# Editing a minibinder against the RCK N-terminal domain of a potassium channel

The site posed a mixed chemical problem: a β-strand edge offering backbone hydrogen bonds, greasy side chains on the neighboring helices, and a rim of polar and acidic groups. It lay on the RCK N-terminal domain of human calcium-activated potassium channel subunit alpha-1.

Target sequence: SGHVVVCIFGDVSSALIGLRNLVMPLRASNFHYHELKHIVFVGSIEYLKREWETLHNFPKVSILPGTPLSRADLRAVNINLCDMCVILSANQNNIDDTSLQDKECILASLNIKSMQFDDSIGVLQANSQGFTPPGMDRSSPDNSP

Starting binder, 69 residues: MKNFIKKNFGIIIIRKNTGKSARLTIFEKEDKYYLIIIIDGKEEKFELDEPITEEEFNETLKKIFKLNN

A model of the two together, with the target as the first chain:
Amino acid sequence: SGHVVVCIFGDVSSALIGLRNLVMPLRASNFHYHELKHIVFVGSIEYLKREWETLHNFPKVSILPGTPLSRADLRAVNINLCDMCVILSANQNNIDDTSLQDKECILASLNIKSMQFDDSIGVLQANSQGFTPPGMDRSSPDNSP
Amino acid sequence: MKNFIKKNFGIIIIRKNTGKSARLTIFEKEDKYYLIIIIDGKEEKFELDEPITEEEFNETLKKIFKLNN
């Protein structure tokens, strides 16, 4: 519904990123909208509860404890209805140039992009017991989008 | 007071309606500080003499968020 999903990797030992520095510029970039977009953070409770001390001061911010690598957790925040997805990690990975720090983030981005394809191809719809469009329905017992 | 970026990290931003993405990476190497921005596959690398400040980081993110609108 036009919300923003923030996928964050971090654990009990991760130094805080300071997620206000994500929320503030995100909110400032949306000055053309009449309402604030809801921002939902997906990540470990151990990390997010430490960030929550500053995050709860912002309106329309919520968290879902889970992992950004779980399709079920991403579906729970309606990732396919969001306007924007932001992925980052608080883990202290080795960065030589650009690629190694964000292995988890890259995997999550690929997973999220594949969910968009899956929703357009294989999602169940109203069954085909009634009227079915010619030429497409006989191989699709569940239904098509 | 202190500079915002004291550790290396990266951000990936995906717009659902276009599928376009942007990536921002910050790291320190040998007393130099680097900011790498990739937008639609085009990379720009900036070398800084000092760590990026909180305000500079926020402005950079704001511009990236606006560009992906």

The binder's first strand paired with the target's edge, I12 with target I87 and I14 with target C85. Its helix laid F57, N58, L61, K62 and F65 along the target helix spanning N21 to S29.

All structures were predicted, and each effect on binding was a computational judgment of the modelled interface, not a measurement. Each step edited the baseline, the best design up to that point.

## Step 1: G10F, I14N, R15K

In this variant, predicted recognition of the target was poorer. F10 reached target L22 and L88, and K15 hydrogen-bonded to target D83 and Q116. However, the pose shifted, and binder positions 12 and 14 lost their backbone pairing. Disrupted pairing was a plausible cause, though no single edit could be blamed. The edits were dropped.

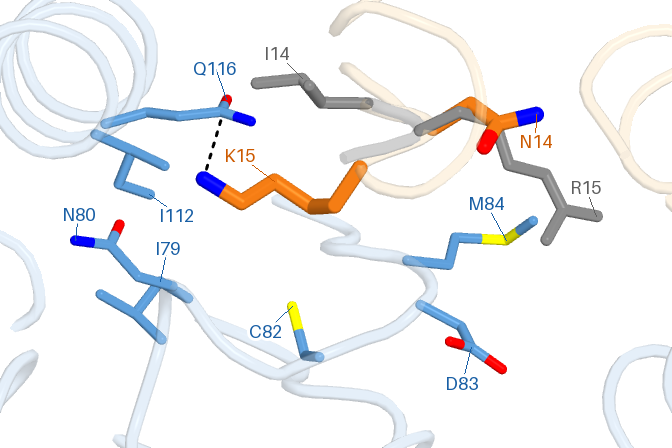
R15K and I14N near target C82, D83, M84 and Q116, with old side chains gray, new ones orange and target residues blue. These views use one predicted model apiece and draw its polar contacts as dashes; the description keeps to bonds found in a majority of the models.

## Step 2: I5M

Computationally, the binder carrying I5M bound comparably to the baseline. Loop residue I5 had no stable partner, whereas methionine reached target I17. Elsewhere, I11 left target L88, possibly offsetting the gain. The baseline stood.

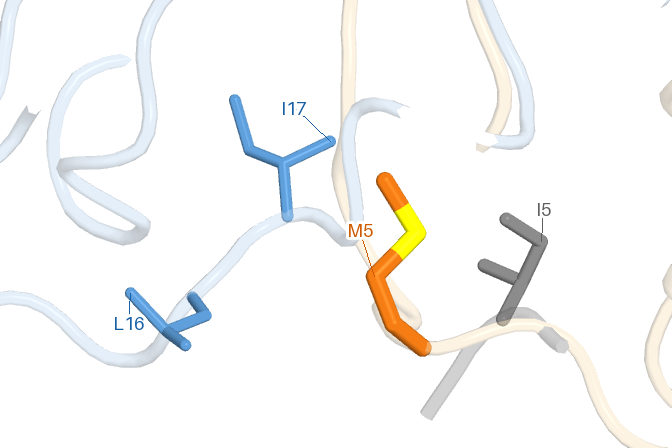
I5M beside target L16 and I17.

## Step 3: T25L

The T25L variant was predicted to bind about equally well. On the second strand, leucine met target L100 where threonine had made no lasting contact. The added nonpolar contact brought no evident benefit, and the edit was not kept.

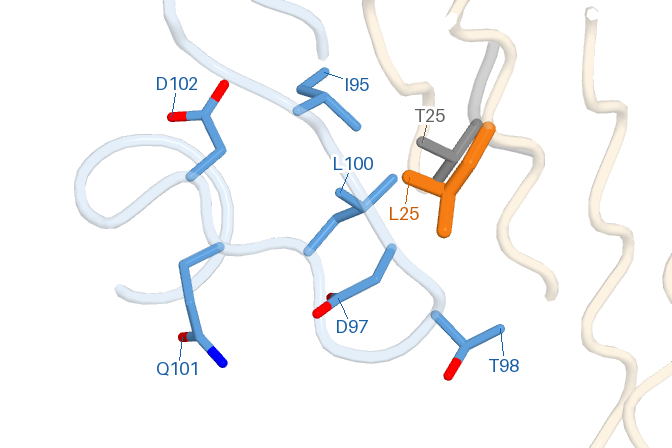
T25L with target D97, L100 and Q101.

## Step 4: R23V, F65T, K66V

With these edits, modelled recognition was far poorer. F65 had covered target L22, P25, L26, M84 and V86, while threonine only grazed P25. V66 lost target S29 and F31, V23 gave up a salt bridge to target D102, and the binder moved. Uncovering the hydrophobic patch probably contributed, although the edits were not separated. All were discarded.

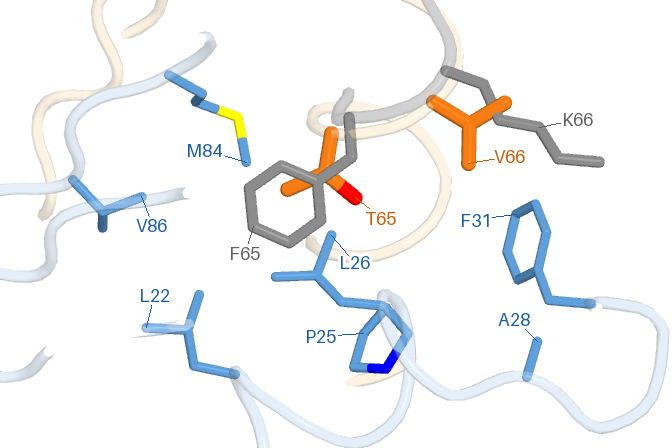
F65T and K66V with target L22, P25, L26, F31 and M84.

## Step 5: K7I, I12W, E54Q

Computed binding with this trio compared very unfavorably with the baseline, which stayed. W12 kept the backbone bond to target I87 but traded target C105 for L100, and nearby I14 lost target S109 and K113. The bulky indole may have unsettled the strand's packing. Q54 also forfeited a salt bridge to target R20 and I7 met target Q92, so the cause remained ambiguous.

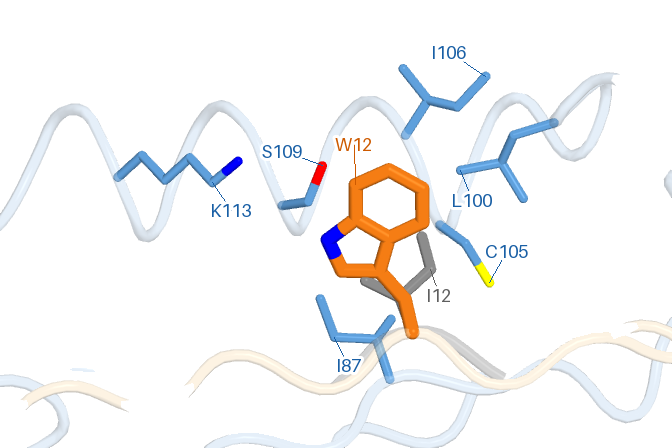
I12W among target I87, L100, C105 and S109.

## Step 6: F57S

The F57S variant was predicted to bind far worse and was rejected. The phenyl ring had rested against target N21. Serine lost that contact, and neighboring N58 also let go of N21. So large a penalty from one edit suggested that the ring helped seat the binder's helix.

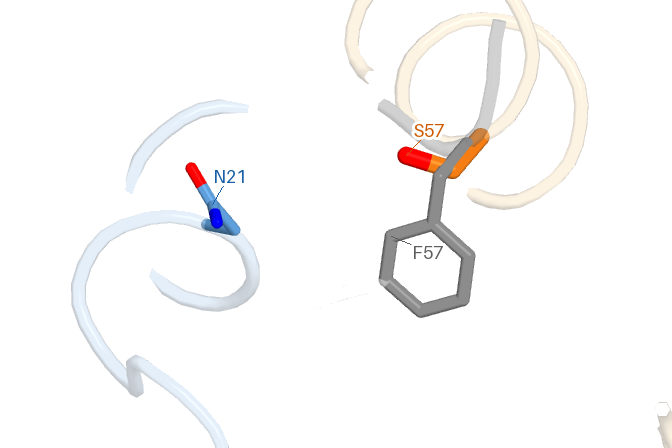
F57S beside target N21.

## Step 7: K7S, K16Y, R23H

In this variant, predicted recognition was intact. Y16 kept the loop's backbone bond to target D83 and spread over target I79, N80 and I112. H23 lost the salt bridge to target D102, S7 stayed peripheral, and in the shifted pose N58 left target N21. Gains and losses may have cancelled, and the baseline was unchanged.

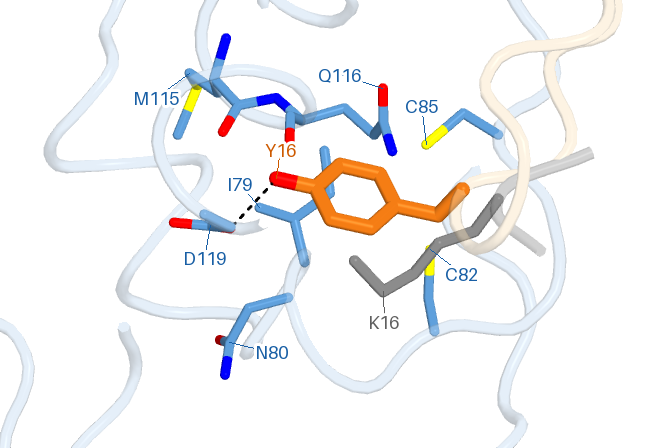
K16Y with target I79, N80, C82, Q116 and D119.

## Step 8: F9H

Computationally, F9H bound unfavorably compared with the baseline and was set aside. F9 had only brushed target S89, whereas histidine bonded to its backbone and touched target I17 and A90. Meanwhile, N58 lost target N21 and K62 lost target P25, so the local gain may have cost the helix its fit.

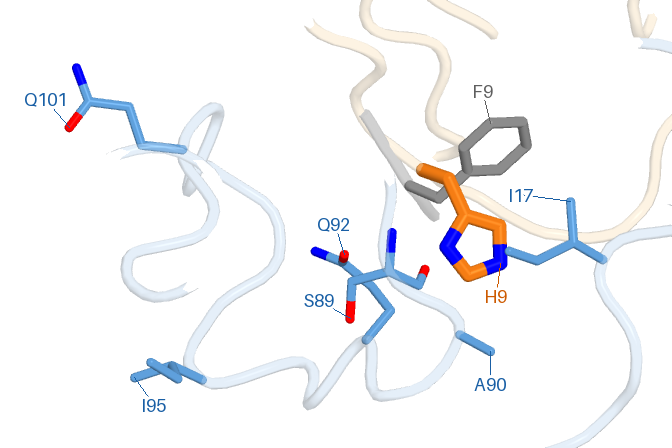
F9H near target I17, S89 and A90.

## Step 9: N3K, R15N

The N3K, R15N variant was predicted to bind better and became the baseline. Position 3 had no steady contact before or after, and position 15 only skimmed target D83. Nearby, N17 gained a hydrogen bond to target D83, and K16 gained contacts with target M84 and Q116. The benefit seemed indirect and could not be assigned to either edit.

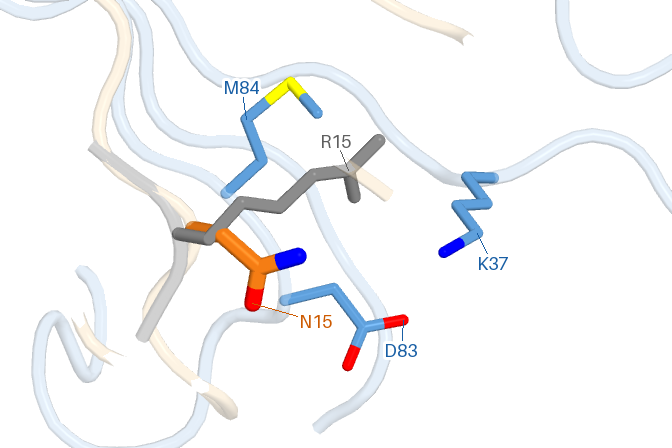
R15N near target K37, D83 and M84.

## Step 10: I5M

With I5M on this baseline, modelled recognition was slightly better, and the edit was carried forward. Neither side chain held the target steadily, although K29 gained a salt bridge to target D97. Local contacts did not explain why an edit that was neutral in step 2 helped here.

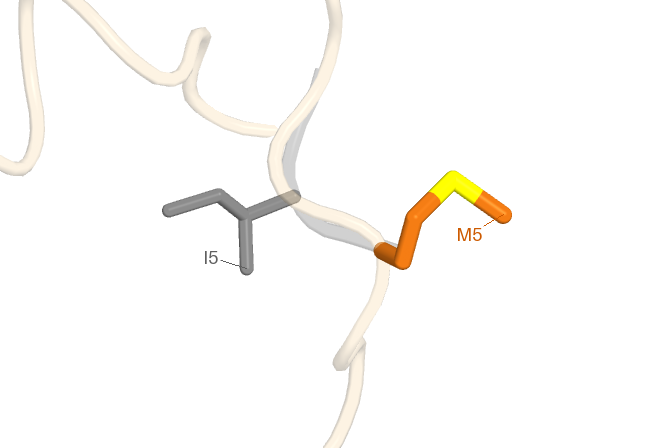
I5M, with no target residue near enough to draw.

## Step 11: F65I

Computed binding with F65I fell slightly below the baseline, so phenylalanine stayed. Isoleucine retained target L26 and M84 but missed L22 and P25. A smaller hydrophobic side chain apparently did much of the ring's work without spanning the whole patch.

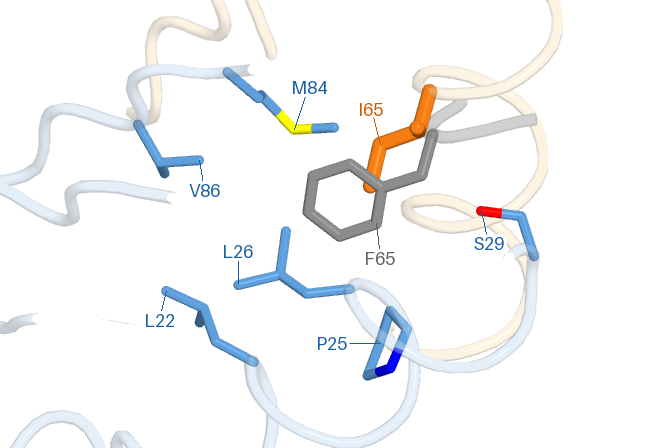
F65I with target L22, P25, L26 and M84.

## Step 12: S21Q, R23H, E54S

This variant was predicted to bind slightly better, and all three edits entered the baseline. Each removed a hydrogen bond: S21 to target K113, R23 to target Q101, and E54 to target N21. Target Q101 bonded instead to binder T25 and the I11 backbone. That rearrangement may have outweighed the loss of bonds with which water readily competes.

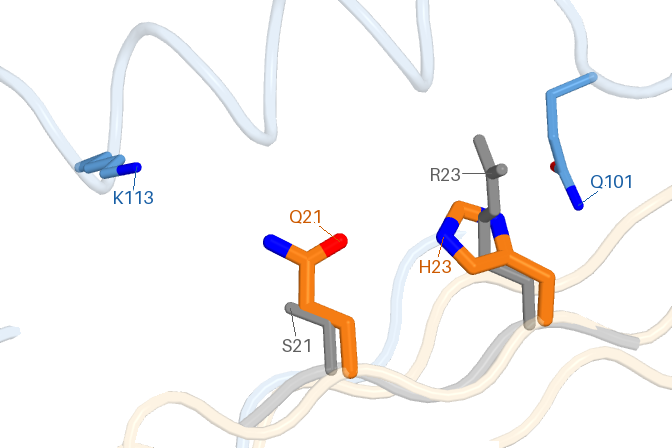
R23H and S21Q with target Q101 and K113.

## Step 13: F9I, I12F

In the F9I, I12F variant, predicted recognition was poorer, and neither edit was kept. Position 9 still touched target I17. F12 remained paired with target I87 but left target Q101 and C105 for I106, while I14 lost target S109. The resemblance to I12W suggested that aromatic bulk fitted poorly here, though neither was tested alone.

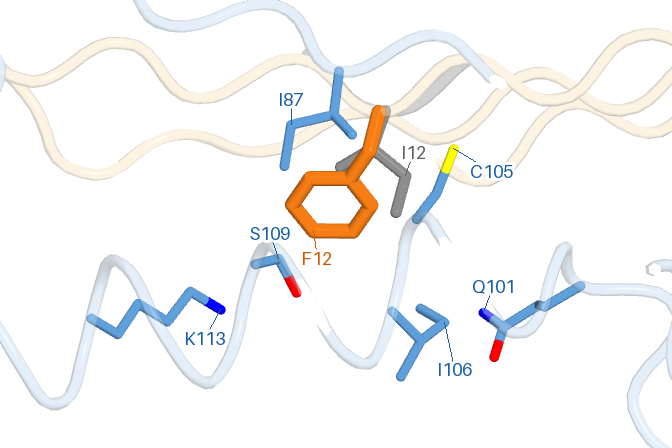
I12F among target I87, C105, I106 and S109.

## Step 14: N17K

Computationally, N17K bound comparably to the baseline and was not adopted. The loop's hydrogen bond to target D83 became a salt bridge. The cost of desolvating the charges may have absorbed any extra attraction.

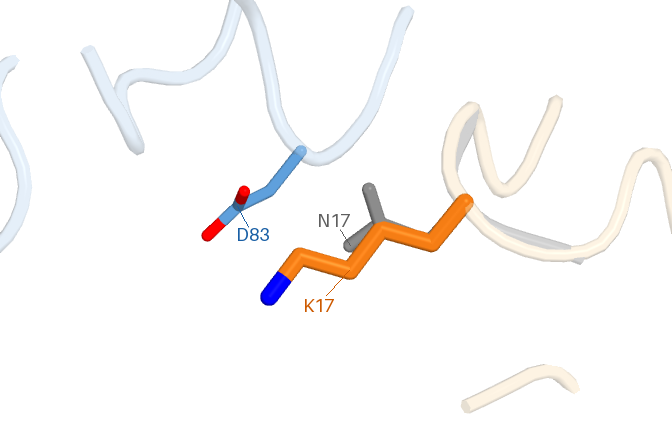
N17K beside target D83.

## Step 15: K16L, F65V

The K16L, F65V variant was predicted to bind far worse and was discarded. L16 kept the backbone bond to target D83 but lost target I112 and the side-chain bond to target Q116. V65 missed target L22 and P25, and the pose changed. Since F65I had lost the same contacts at little cost, valine's smaller size, K16L or both may have deepened the penalty.

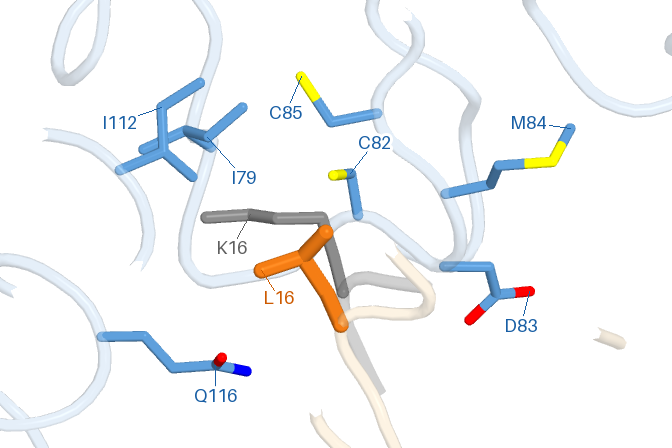
K16L near target C82, D83, I112 and Q116, with the old binder overlaid on the new pose.

## Step 16: G10K, N58Y

With G10K and N58Y, modelled recognition was poorer, and the baseline held. Where glycine had hardly met the target, K10 formed a salt bridge to target D102, but neighboring I11 and I12 lost target Q101. Y58 exchanged target N21 for M24 and A28. The new side chain at position 10 may have crowded the strand.

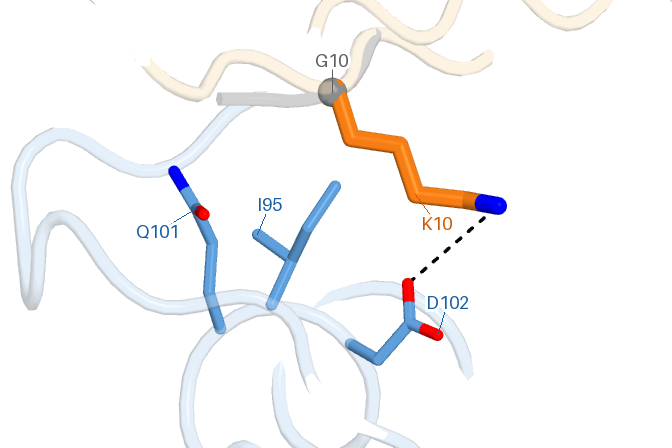
G10K with target I95, Q101 and D102.

## Step 17: N58Y

Computed binding with N58Y alone was comparable to the baseline, which was retained. Tyrosine gave up the hydrogen bond to target N21 and lay against target M24 and P25, apparently an even trade. This pointed to G10K as the likely liability in step 16.

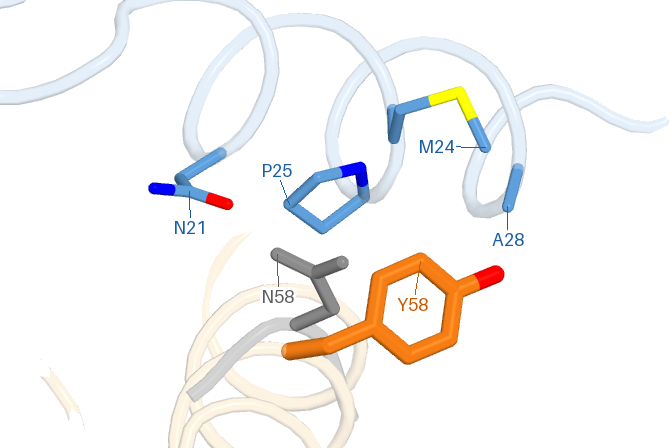
N58Y with target N21, M24, P25 and A28.

## Step 18: T25S, F65W

The T25S, F65W variant was predicted to bind worse and was dropped. S25 held target L100 but lost the hydrogen bond to target Q101. W65 kept target L26 and M84 and reached K37, leaving L22 and P25. Either loss could have mattered, and the larger ring covered less of the original patch.

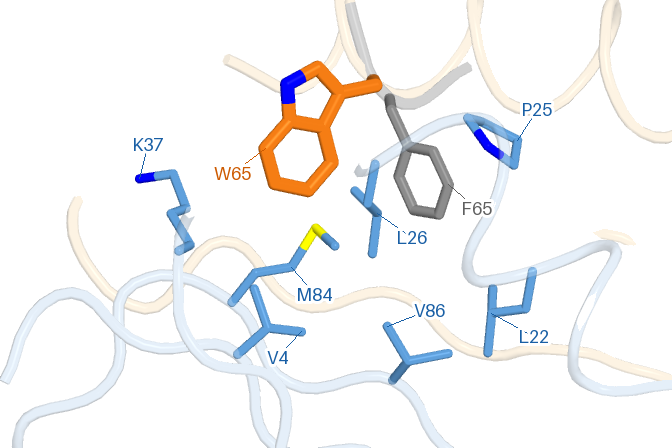
F65W among target L22, P25, L26, K37 and M84.

## Step 19: I12V, K16Y, T25M

In this variant, predicted recognition was far poorer, and the edits were rejected. In the baseline, I12, K16 and T25 had bonded to the backbones of target I87, D83 and L100, respectively. The edited binder could not be placed reliably, so contacts offered no explanation.

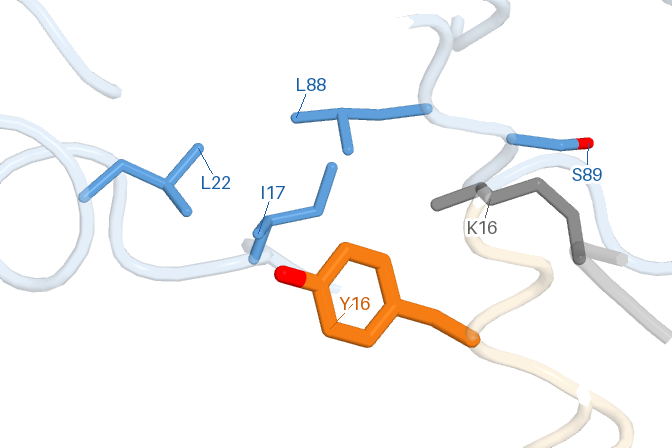
K16Y with target I17, L22, L88 and S89, with the old binder overlaid on the new pose.

## The resulting design

The best design came from step 12 and carried N3K, I5M, R15N, S21Q, R23H and E54S. Its predicted binding was far better than the start's, and its interface was modelled with confidence.

Final sequence: MKKFMKKNFGIIIINKNTGKQAHLTIFEKEDKYYLIIIIDGKEEKFELDEPITSEEFNETLKKIFKLNN

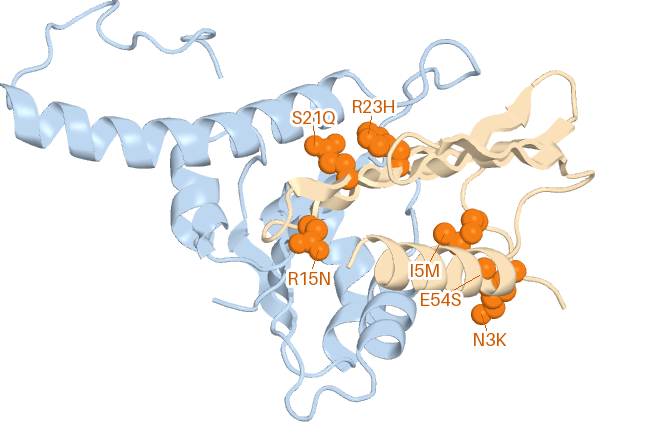
The final complex, with the target pale blue, the binder pale orange and side chains that differ from the start as orange spheres.

## What the predictions favored

The predictions favored a binder strand paired with target C85 and I87, with isoleucines at positions 11 to 14 covering target M84, V86, L88, C105 and S109. Variants replacing G10, I12 or I14 all fared worse, although each carried other edits too.

On the binder's helix, they favored phenylalanine at 57, against target N21, and at 65, across target L22, P25, L26 and M84. Single edits supported both, strongly for F57 over serine and slightly for F65 over isoleucine. Position 58 accepted asparagine or tyrosine.

Around this core, the favored design used polar partners: K16 and N17 at target D83, T25 at target L100 and Q101, and K29 at target D97. Improvements came from peripheral edits that left the core side chains in place. The predictions argued against shrinking the helix's phenylalanines, crowding the paired strand, or adding a hydrogen bond or salt bridge at the expense of existing packing.